Supplementary Note: Stepwise Mutation of an Antibody Fv Modelled on a Dehydrogenase Dimerization Domain

A phenylalanine on a target strand, held between a proline and an arginine, gives this site its character: greasy surface with positive charge directly beside it. The target is the Glu/Leu/Phe/Val dehydrogenase dimerization domain-containing protein from Alphaproteobacteria, and the sequence used may be one domain of it. Enzymes of this family catalyse the oxidative deamination of amino acids. The binder is an antibody Fv, a heavy and a light variable domain. All structures here are computed, and each binding change reflects how a structure prediction model rates the variant's interface, not a laboratory measurement.

Target sequence: MALPQDTSHMPPEEVVPFRDAESGASGVIALHSTALGPAAGGCRFWRYASDQDAVVDALRLAEGMALKNALADLPFGGGKAVLRCPDRPHDRAALFRAFGRVVRDLKGRYVTAEDVGTGVADMEVVAGETRHVAGLPPRDGRPG
Starting design, heavy and light chains: VH: EVKLLESGPGLVQPSQTLSLTCTVSGFSGKNVLESWVRQPPGKGLEWIAAISDKDKKSYNSALKSRLSINRDTSKSQVFLKMNSLQTEDTAIYFCTRAEKSRLLQYWGPGTMVTVSS VL: DIQMTQSPPSLSASLGDKVTITCQASQDVFLYLAWYQQKPGKAPRQLIRYTIILSLGTPSRFSGSGSGRDFSFSISNVASEDIASYYCLQLDDAQTFGAGTKLEIK

The two are predicted to dock like this:
């Protein structure tokens, strides 16, 4: 069956699964493209049935961010993070600190922000670990 | 484009030391892991050793006492030495490289090493 | 050391079949598992990384699934060019290959 449009489905440039036993954090950062600049996209906090489902979601969303940023003529590639909401009691700030350390270790290849399930308070926790956070309140995202 | 090429002695005698060199050319990224993998004739793949860009070394535990892995970043080369060769060490030896997330995406064509008296 | 138990050791399939190969790790390896194809006389080629991600140039009829300790690799619509040996590889600290699966077309 011929596709209705010319679509290329390129694999991501980098995938960073992460797990932190102390906090219980687990998830995936997908860097679809860094050709135009750092991969940029938010962090989704969501319940997933499996680690595989989290990876699938991260990949789909990162590719979408690559298209979105390119269409806006921004100097960013496409990225996205998913952080799994644990099925058990957890320390939310500890989860986001662990995520922040993973972002820090990417040394600017990924810039995170809020997305579904996350908000300003979560990104402020992440900002305590790394400078590579955008989309803090529209009030503080100018410039920056 | 990243390319890997193994070089080695071909034929060696039992009890001798194997020295293999992997020369890497093309784009060089960060967070790389360089590894050696061997395959005896008609058998499966066996990981031997790895070295990271921070000089963290790891070895197959069954072979560790006979192995040494090193690199020379100025020449883009990775070296494997294996002491006390036996006929069971006859294999094709591959060098591999993982970039971004430690995946073995790049493989050399392999070099045959025959250990025979 | 982590052990990888790969099954089956060999498969015989007809063109167009779907085949499935499994690997079980002796301990939790999260998502750090890749699948390789090796044709006779050639270096292995990575087909899948991080359990499910197709490497560049891998046809979409190849797929992977799993996490933790239990992993599967499938080829739908098997073609003659799929005649090869297939290996799983865990990539956590040390690296461990499964024993391999030889695919033949009957």
């Amino acid at each position: 069956m011929a596709l209705p449009q010319d679509t290329s489905h390129m694999p991501p440039e980098e995938v960073v699964p992460f797990r932190d036993a102390e906090s219980g954090a687990s998830g995936v950062i997908a860097l679809h493209s860094t050709a135009l600049g750092p991969a940029a996209g938010g962090c989704r906090f969501w319940r997933y049935a499996s680690d595989q489902d989290a990876v699938v979601d991260a990949l789909r969303l990162a590719e979408g961010m690559a298209l979105k940023n390119a269409l806006a003529d921004l100097p960013f590639g496409g990225g996205k993070a998913v952080l799994r909401c644990p099925d058990r009691p957890h320390d939310r700030a500890a989860l986001f600190r662990a995520f922040g350390r993973v972002v820090r270790d990417l040394k600017g290849r990924y810039v995170t922000a809020e997305d579904v399930g996350t908000g300003v308070a979560d990104m402020e926790v992440v900002a305590g670990e790394t400078r590579h956070v955008a989309g803090l309140p529209p009030r503080d995202g100018r410039p920056g | 484009e990243v390319k890997l090429l193994e070089s080695g002695p071909g034929l060696v005698q039992p009890s001798q030391t194997l020295s293999l060199t992997c020369t890497v050319s093309g784009f060089s990224g960060k967070n790389v892991l360089e590894s050696w993998v061997r395959q005896p004739p008609g058998k499966g793949l066996e990981w031997i050793a790895a070295i990271s860009d921070k000089d963290k070394k790891s070895y197959n535990s069954a072979l560790k006492s006979r192995l040494s892995i090193n690199r020379d970043t100025s020449k883009s080369q990775v070296f494997l030495k294996m002491n006390s060769l036996q006929t069971e060490d006859t294999a094709i030896y591959f060098c591999t490289r993982a970039e971004k997330s430690r995946l073995l995406q790049y493989w050399g064509p392999g070099t045959m090493v025959t250990v025979s008296s | 050391d982590i052990q990888m138990t790969q099954s089956p050791p060999s498969l015989s399939a007809s063109l167009g079949d779907k085949v499935t190969i499994t690997c079980q790790a002796s301990q939790d390896v999260f998502l750090y598992l890749a699948w390789y194809q090796q044709k006779p006389g050639k270096a292995p080629r990575q087909l899948i990384r991080y359990t499910i991600i197709l490497s560049l140039g891998t046809p979409s009829r190849f797929s992977g699934s799993g996490s933790g300790r239990d992993f599967s690799f499938s080829i739908s619509n098997v073609a003659s060019e799929d005649i090869a040996s297939y290996y799983c590889l865990q990539l956590d600290d040390a690296q461990t290959f499964g024993a391999g699966t030889k695919l033949e077309i009957k």

Residues are numbered sequentially along each chain. In the starting model the light chain covers most of the site. Its first loop places Asp28 in a salt bridge with target Arg19, and Phe30, Leu31 and Tyr32 around target Pro17. Its second loop sets Tyr50, Ile52, Ile53 and Leu56 against target Pro12, Val15, Val55 and neighbouring residues. The heavy chain contributes Lys100, in its third loop, which pairs with target Glu13. Each step below is compared with the reference, the best design so far.

Step 1. Change: heavy K100R/light I52W. Heavy Lys100 forms a salt bridge with target Glu13 and lies against Glu14; light Ile52, in the second loop, packs on target Gln52, Val55 and Val56. Predicted effect on the binder's hold on the target: much looser. The reference stays as it is. The model settles on no reliable pose, so the new contacts cannot be read. Arginine keeps the positive charge, whereas tryptophan is far bulkier than isoleucine, so crowding at light 52 is a plausible cause, though the pair does not isolate it.

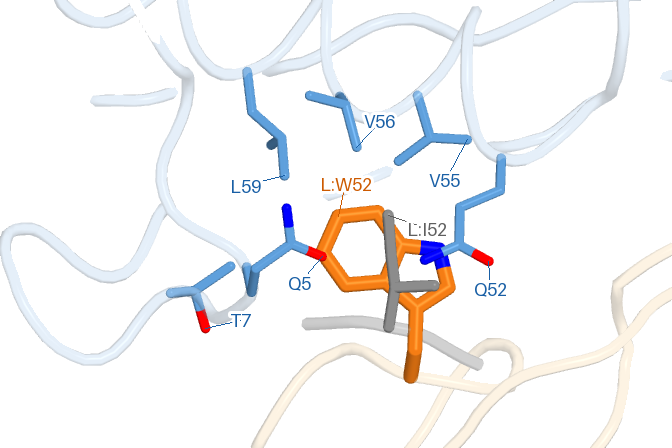
Close-up of light I52W, with the old side chain in gray, the new one in orange and target residues, including Gln52, Val55 and Val56, in blue. These views use one predicted model apiece and draw its polar contacts as dashes; some don't hold up in repeat predictions, and the text doesn't count them.

Step 2 pairs heavy N31D with heavy K100N. Asn31, in the first heavy loop, only grazes target Arg109, while Lys100 holds its salt bridge with Glu13. Modelling suggests that, upon N31D/K100N, the binder gains affinity for the target, and both mutations enter the reference. Asp31 now sits near target Glu14, a like charge, and Asn100 makes only slight contact with Glu14. Heavy Lys30 comes close to target Arg109, also a like charge, while the side chain of heavy Arg102 gains a hydrogen bond to the backbone of Glu13. These contacts do not clearly explain the gain, and the two mutations are not separated.

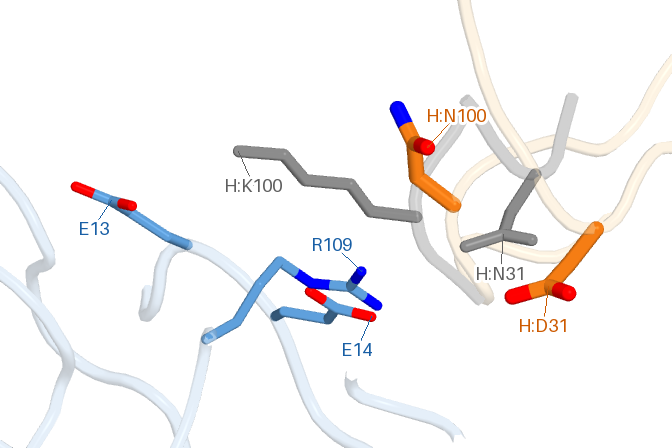
Close-up of heavy N31D/K100N with target Glu13, Glu14 and Arg109.

Step 3 returns to light position 52 with I52L alone. Ile52 still packs on target Gln52, Val55 and Val56. I52L appears to have almost no effect on predicted binding, and it is not carried forward. Leu52 keeps Gln52 and Val55 but loses Val56. Light Asp28 gains a backbone hydrogen bond to target Arg19, and light Leu31 loses its contact with Val55. The similar size and greasiness of the two side chains probably account for the small change.

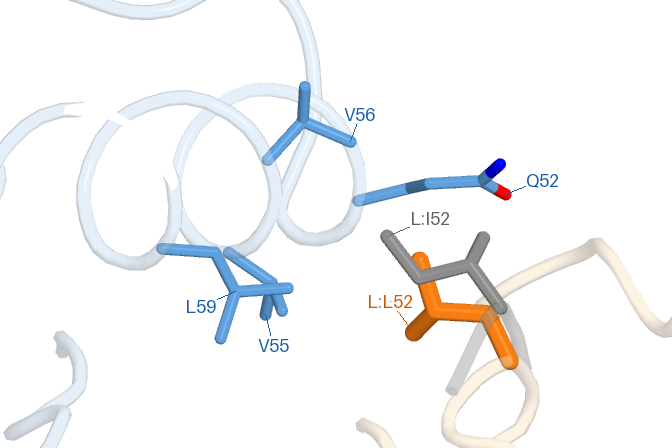
Close-up of light I52L with target Gln52, Val55, Val56 and Leu59.

Step 4 introduces heavy S101T. Ser101, in the third heavy loop, brushes target Glu14 and Val15. Binding is evaluated computationally for S101T, which is predicted neither to help nor to hurt appreciably, and the reference is unchanged. The side chain of Thr101 gains a hydrogen bond to the backbone of Val15. The contacts do not show why this brings no benefit.

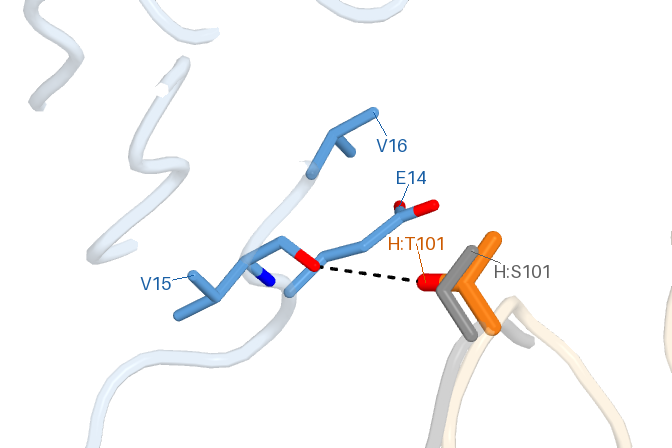
Close-up of heavy S101T with target Glu14, Val15 and Val16.

Step 5 combines light R49Q with light I52L. Arg49, a framework residue beside the second loop, only grazes target Pro12 in the reference; Ile52 packs as before. When introduced into this binder, R49Q/I52L improves predicted binding to the target, and both mutations are carried forward. Gln49 has no steady target contact, and Leu52 again packs on Gln52 and Val55. Heavy Asn100 now lies against Glu14, and light Asp28 regains the backbone hydrogen bond to Arg19. Since I52L alone changes little on the same reference, the gain seems to need R49Q, alone or in combination, but the contacts at position 49 do not say why.

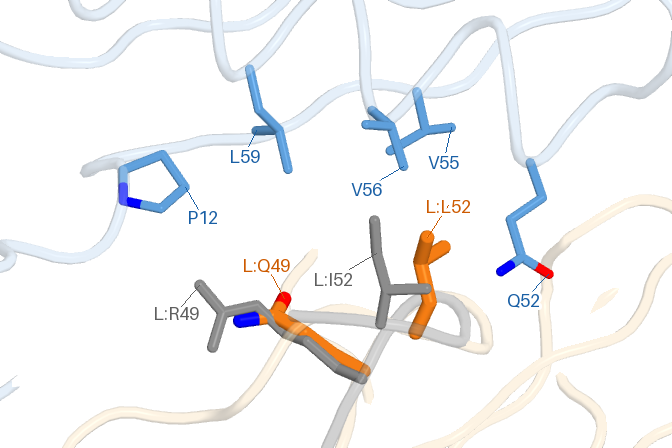
Close-up of light R49Q/I52L with target Pro12, Gln52, Val55, Val56 and Leu59.

Step 6. Change: heavy R102N/light Q95P. The side chain of heavy Arg102 hydrogen-bonds to the backbone of target Glu13; light Gln95, in the third loop, has no steady target contact. Predicted effect on the binder's hold on the target: neither clearly tighter nor looser. The reference stands. Neither new residue touches the target steadily. Heavy Asn100 now packs on target Arg109 and the backbone of heavy Ser101 hydrogen-bonds to Glu14, while light Ile53 loses Val55. These gains and losses may roughly cancel.

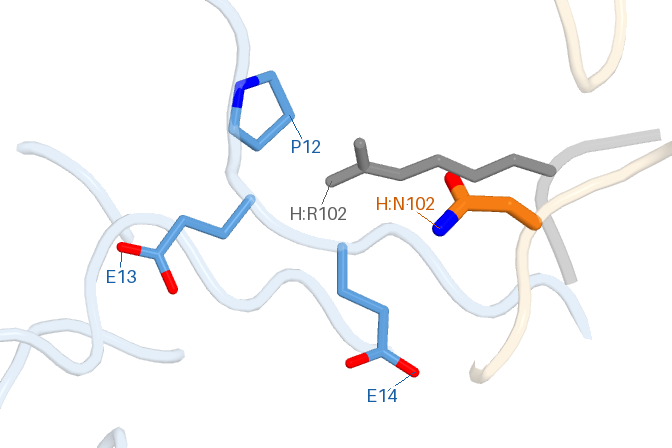
Close-up of heavy R102N with target Pro12, Glu13 and Glu14.

Step 7 places D28L/F30Y in the first light loop. Asp28 forms a salt bridge with target Arg19 and a backbone hydrogen bond to the same residue; Phe30 packs on target Pro17, Phe18, Arg19 and Asp51. Modelling suggests that, upon D28L/F30Y, the binder loses much of its affinity for the target, so neither mutation is kept. No reliable pose emerges from which to read new contacts. Leucine carries no charge to pair with Arg19, which is a likely contributor, but this step cannot separate it from F30Y.

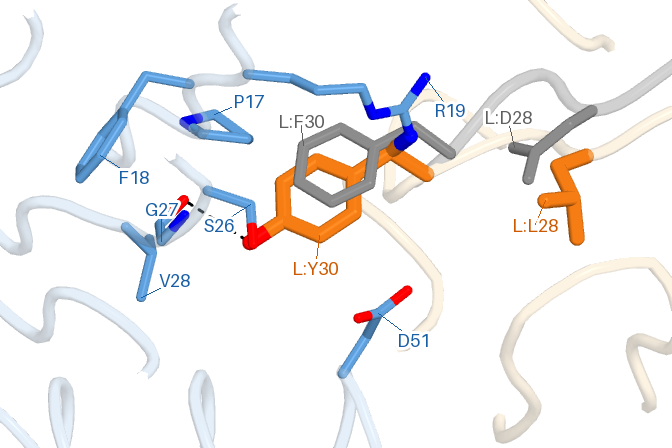
Close-up of light D28L/F30Y with target residues including Pro17, Phe18, Arg19 and Asp51.

Step 8 joins heavy R102S to light Y32D. Arg102 holds the backbone of target Glu13 through its side chain, and Tyr32 both packs on target Pro17 and hydrogen-bonds to its backbone through its side chain. The pair R102S/Y32D appears to impair predicted binding to the target severely, and the reference is retained. Neither Ser102 nor Asp32 makes a steady contact, and light Asp92 loses a salt bridge with Arg19. Because R102N, with Q95P, costs little in step 6, suspicion falls on Y32D, where a small charged side chain replaces an aromatic one against proline.

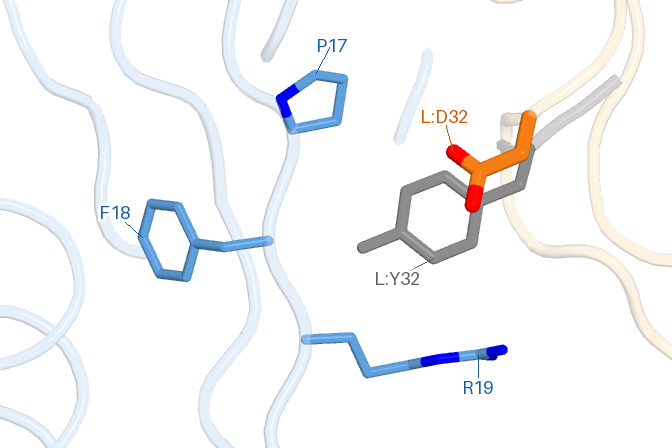
Close-up of light Y32D with target Pro17, Phe18 and Arg19.

Step 9 changes two residues of the third heavy loop, N100V/R102I. Asn100 packs on target Glu14, and Arg102 hydrogen-bonds to the backbone of Glu13. Binding is evaluated computationally for N100V/R102I, which is predicted to hurt it badly; the reference does not change. Val100 has no steady contact and Ile102 only skims Glu13 and Glu14. Heavy Asp31 also loses a salt bridge with target Arg109, and light Asp28 its backbone hydrogen bond to Arg19. Greasy side chains probably suit this acidic patch poorly, though the two are not tested apart.

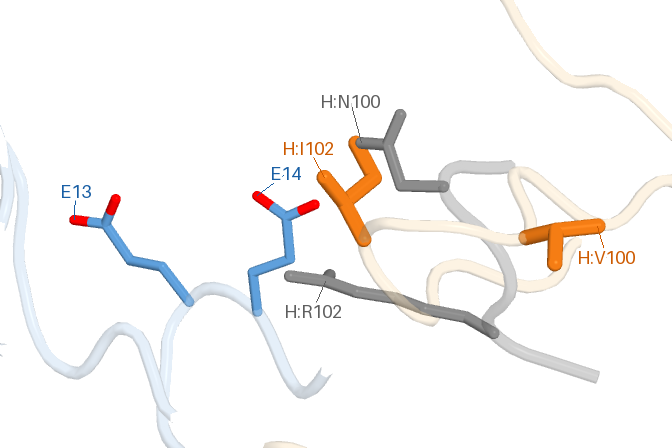
Close-up of heavy N100V/R102I with target Glu13 and Glu14, the old binder laid onto the new pose.

Step 10 tests heavy L33K. Leu33, in the first heavy loop, has no steady target contact. When introduced into this binder, L33K improves predicted binding to the target and joins the reference. Lys33 makes no steady contact either, and heavy Arg102 loses its hydrogen bond to Glu13. The listed contacts therefore do not explain the gain.

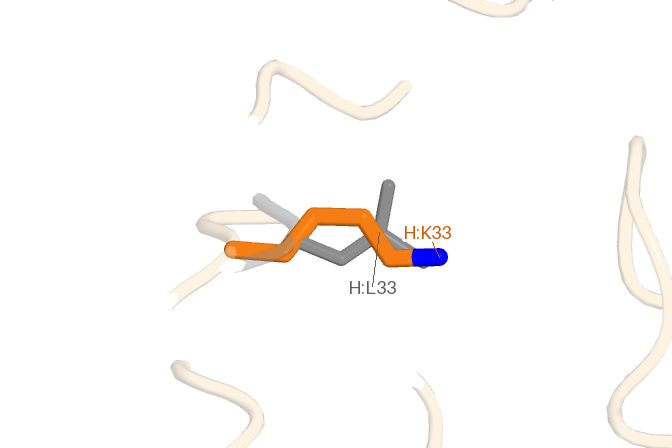
Close-up of heavy L33K, where no target residue is close enough to be drawn.

Step 11. Change: light F30Y/I53V. Phe30 packs on target Pro17, Phe18, Arg19, Ser26 and Asp51; Ile53 packs on Pro12, Val15, Val55 and Leu59. Predicted effect on the binder's hold on the target: essentially none. The reference keeps Phe30 and Ile53. Tyr30 loses Ser26 but its side chain hydrogen-bonds to the backbones of Phe18 and Gly27, and Val53 loses only Val55. Tyrosine stays aromatic and valine stays greasy, which may be why the pair is tolerated. The result also shifts suspicion for step 7 towards D28L.

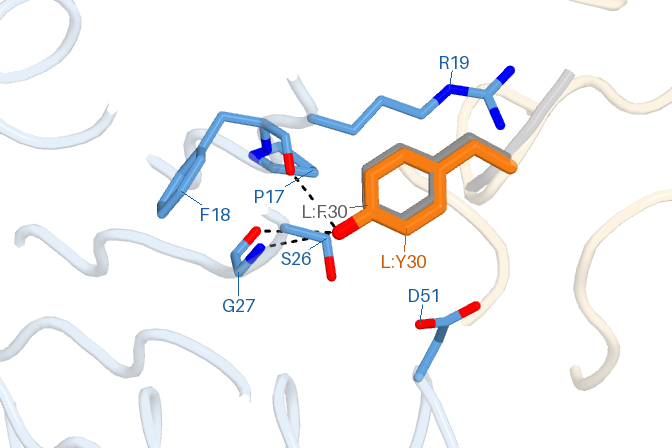
Close-up of light F30Y with target residues including Pro17, Phe18, Arg19, Ser26 and Gly27.

Step 12 introduces heavy K30S. Lys30, in the first heavy loop, merely grazes target Arg109. Modelling suggests that, upon K30S, the binder more or less retains its affinity for the target, and the mutation is not adopted. Ser30 skims Lys107 and Arg109. With so little contact before or after, a small change is unsurprising.

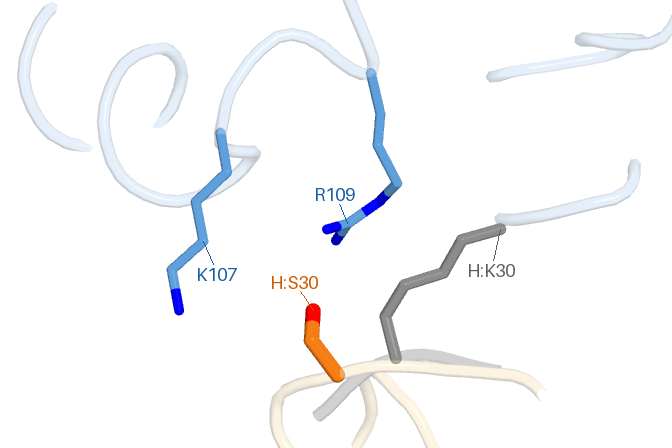
Close-up of heavy K30S with target Lys107 and Arg109.

Step 13 tests light Y50I. Tyr50, in the second light loop, packs on target Val15 and Pro17. Y50I appears to impair predicted binding to the target, and Tyr50 stays in the reference. Ile50 reaches only Pro17, and the pose shifts. The smaller, non-aromatic side chain probably covers too little of this surface.

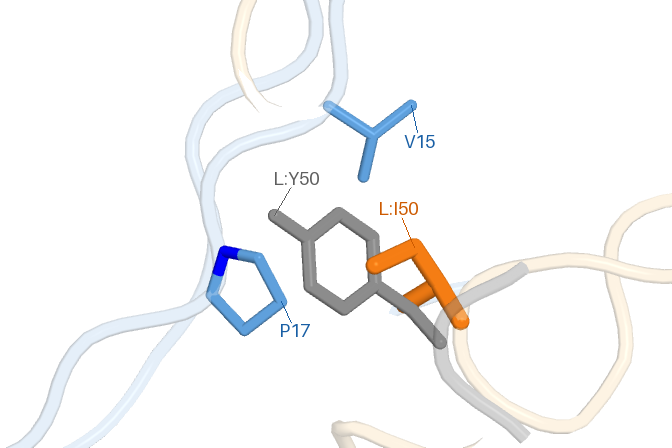
Close-up of light Y50I with target Val15 and Pro17.

Step 14 pairs heavy N100D with light F30I. Asn100 only grazes target Glu14, while Phe30 has its broad packing from Pro17 to Asp51. Binding is evaluated computationally for N100D/F30I, which is predicted to hurt it badly, and neither mutation is kept. The pose shifts; Asp100 skims Glu13, Glu14 and Val15, and Ile30 loses Ser26 and Asp51. An added negative charge beside two glutamates and the loss of an aromatic ring are both plausible causes, not separated here.

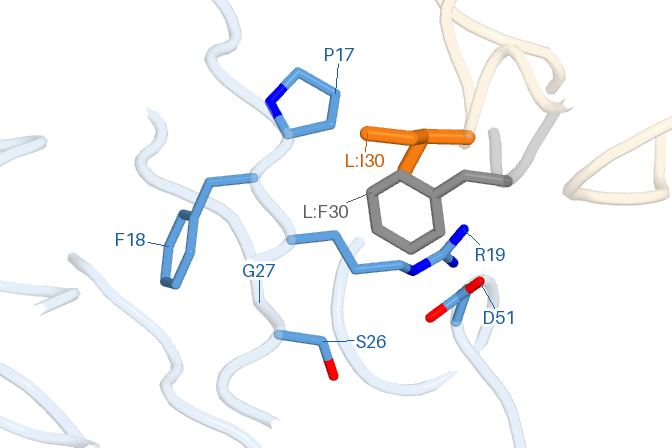
Close-up of light F30I with target residues including Pro17, Phe18, Arg19, Ser26 and Asp51.

The best design overall is therefore the reference from step 10, carrying heavy N31D/L33K/K100N and light R49Q/I52L. It is predicted to bind far better than the starting design; whether it binds in reality is unknown.

Final design, heavy and light chains: VH: EVKLLESGPGLVQPSQTLSLTCTVSGFSGKDVKESWVRQPPGKGLEWIAAISDKDKKSYNSALKSRLSINRDTSKSQVFLKMNSLQTEDTAIYFCTRAENSRLLQYWGPGTMVTVSS VL: DIQMTQSPPSLSASLGDKVTITCQASQDVFLYLAWYQQKPGKAPRQLIQYTLILSLGTPSRFSGSGSGRDFSFSISNVASEDIASYYCLQLDDAQTFGAGTKLEIK

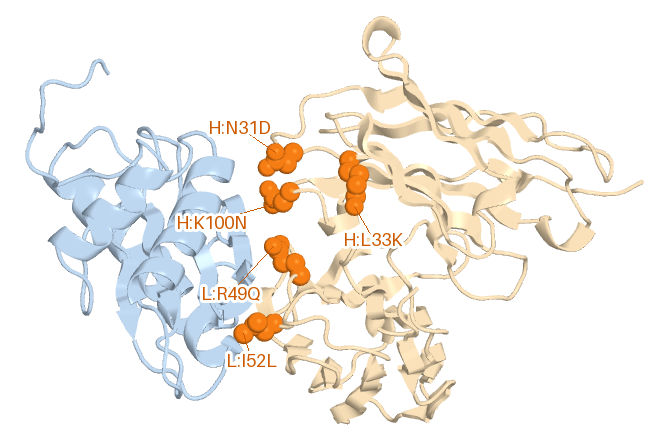
The whole final complex, with the target in pale blue, the binder in pale orange and the side chains that differ from the start as orange spheres.

What this target wants, as far as the predictions go, is a light chain that carries the interface. They favor an aromatic residue at light 30, against Pro17 and Phe18: Phe and Tyr both serve, while Ile appears only in a failing pair. They favor Tyr at light 50, the clearest single result, and probably Tyr at light 32. Light 52 and 53 suit mid-sized greasy side chains facing the helix around Val55, and Trp at 52 is best avoided. Asp at light 28 is worth keeping for Arg19. On the heavy chain, the predictions favor Asp31, which pairs with Arg109 in the final model, and uncharged, polar Asn100 near Glu13 and Glu14; Val and Asp at 100 occur only in pairs that fare badly. Heavy 102 tolerates Asn, but Ile there is suspect. Lys at heavy 33 and Gln at light 49 are favored without a contact to explain them, so they are observations to test, not rules.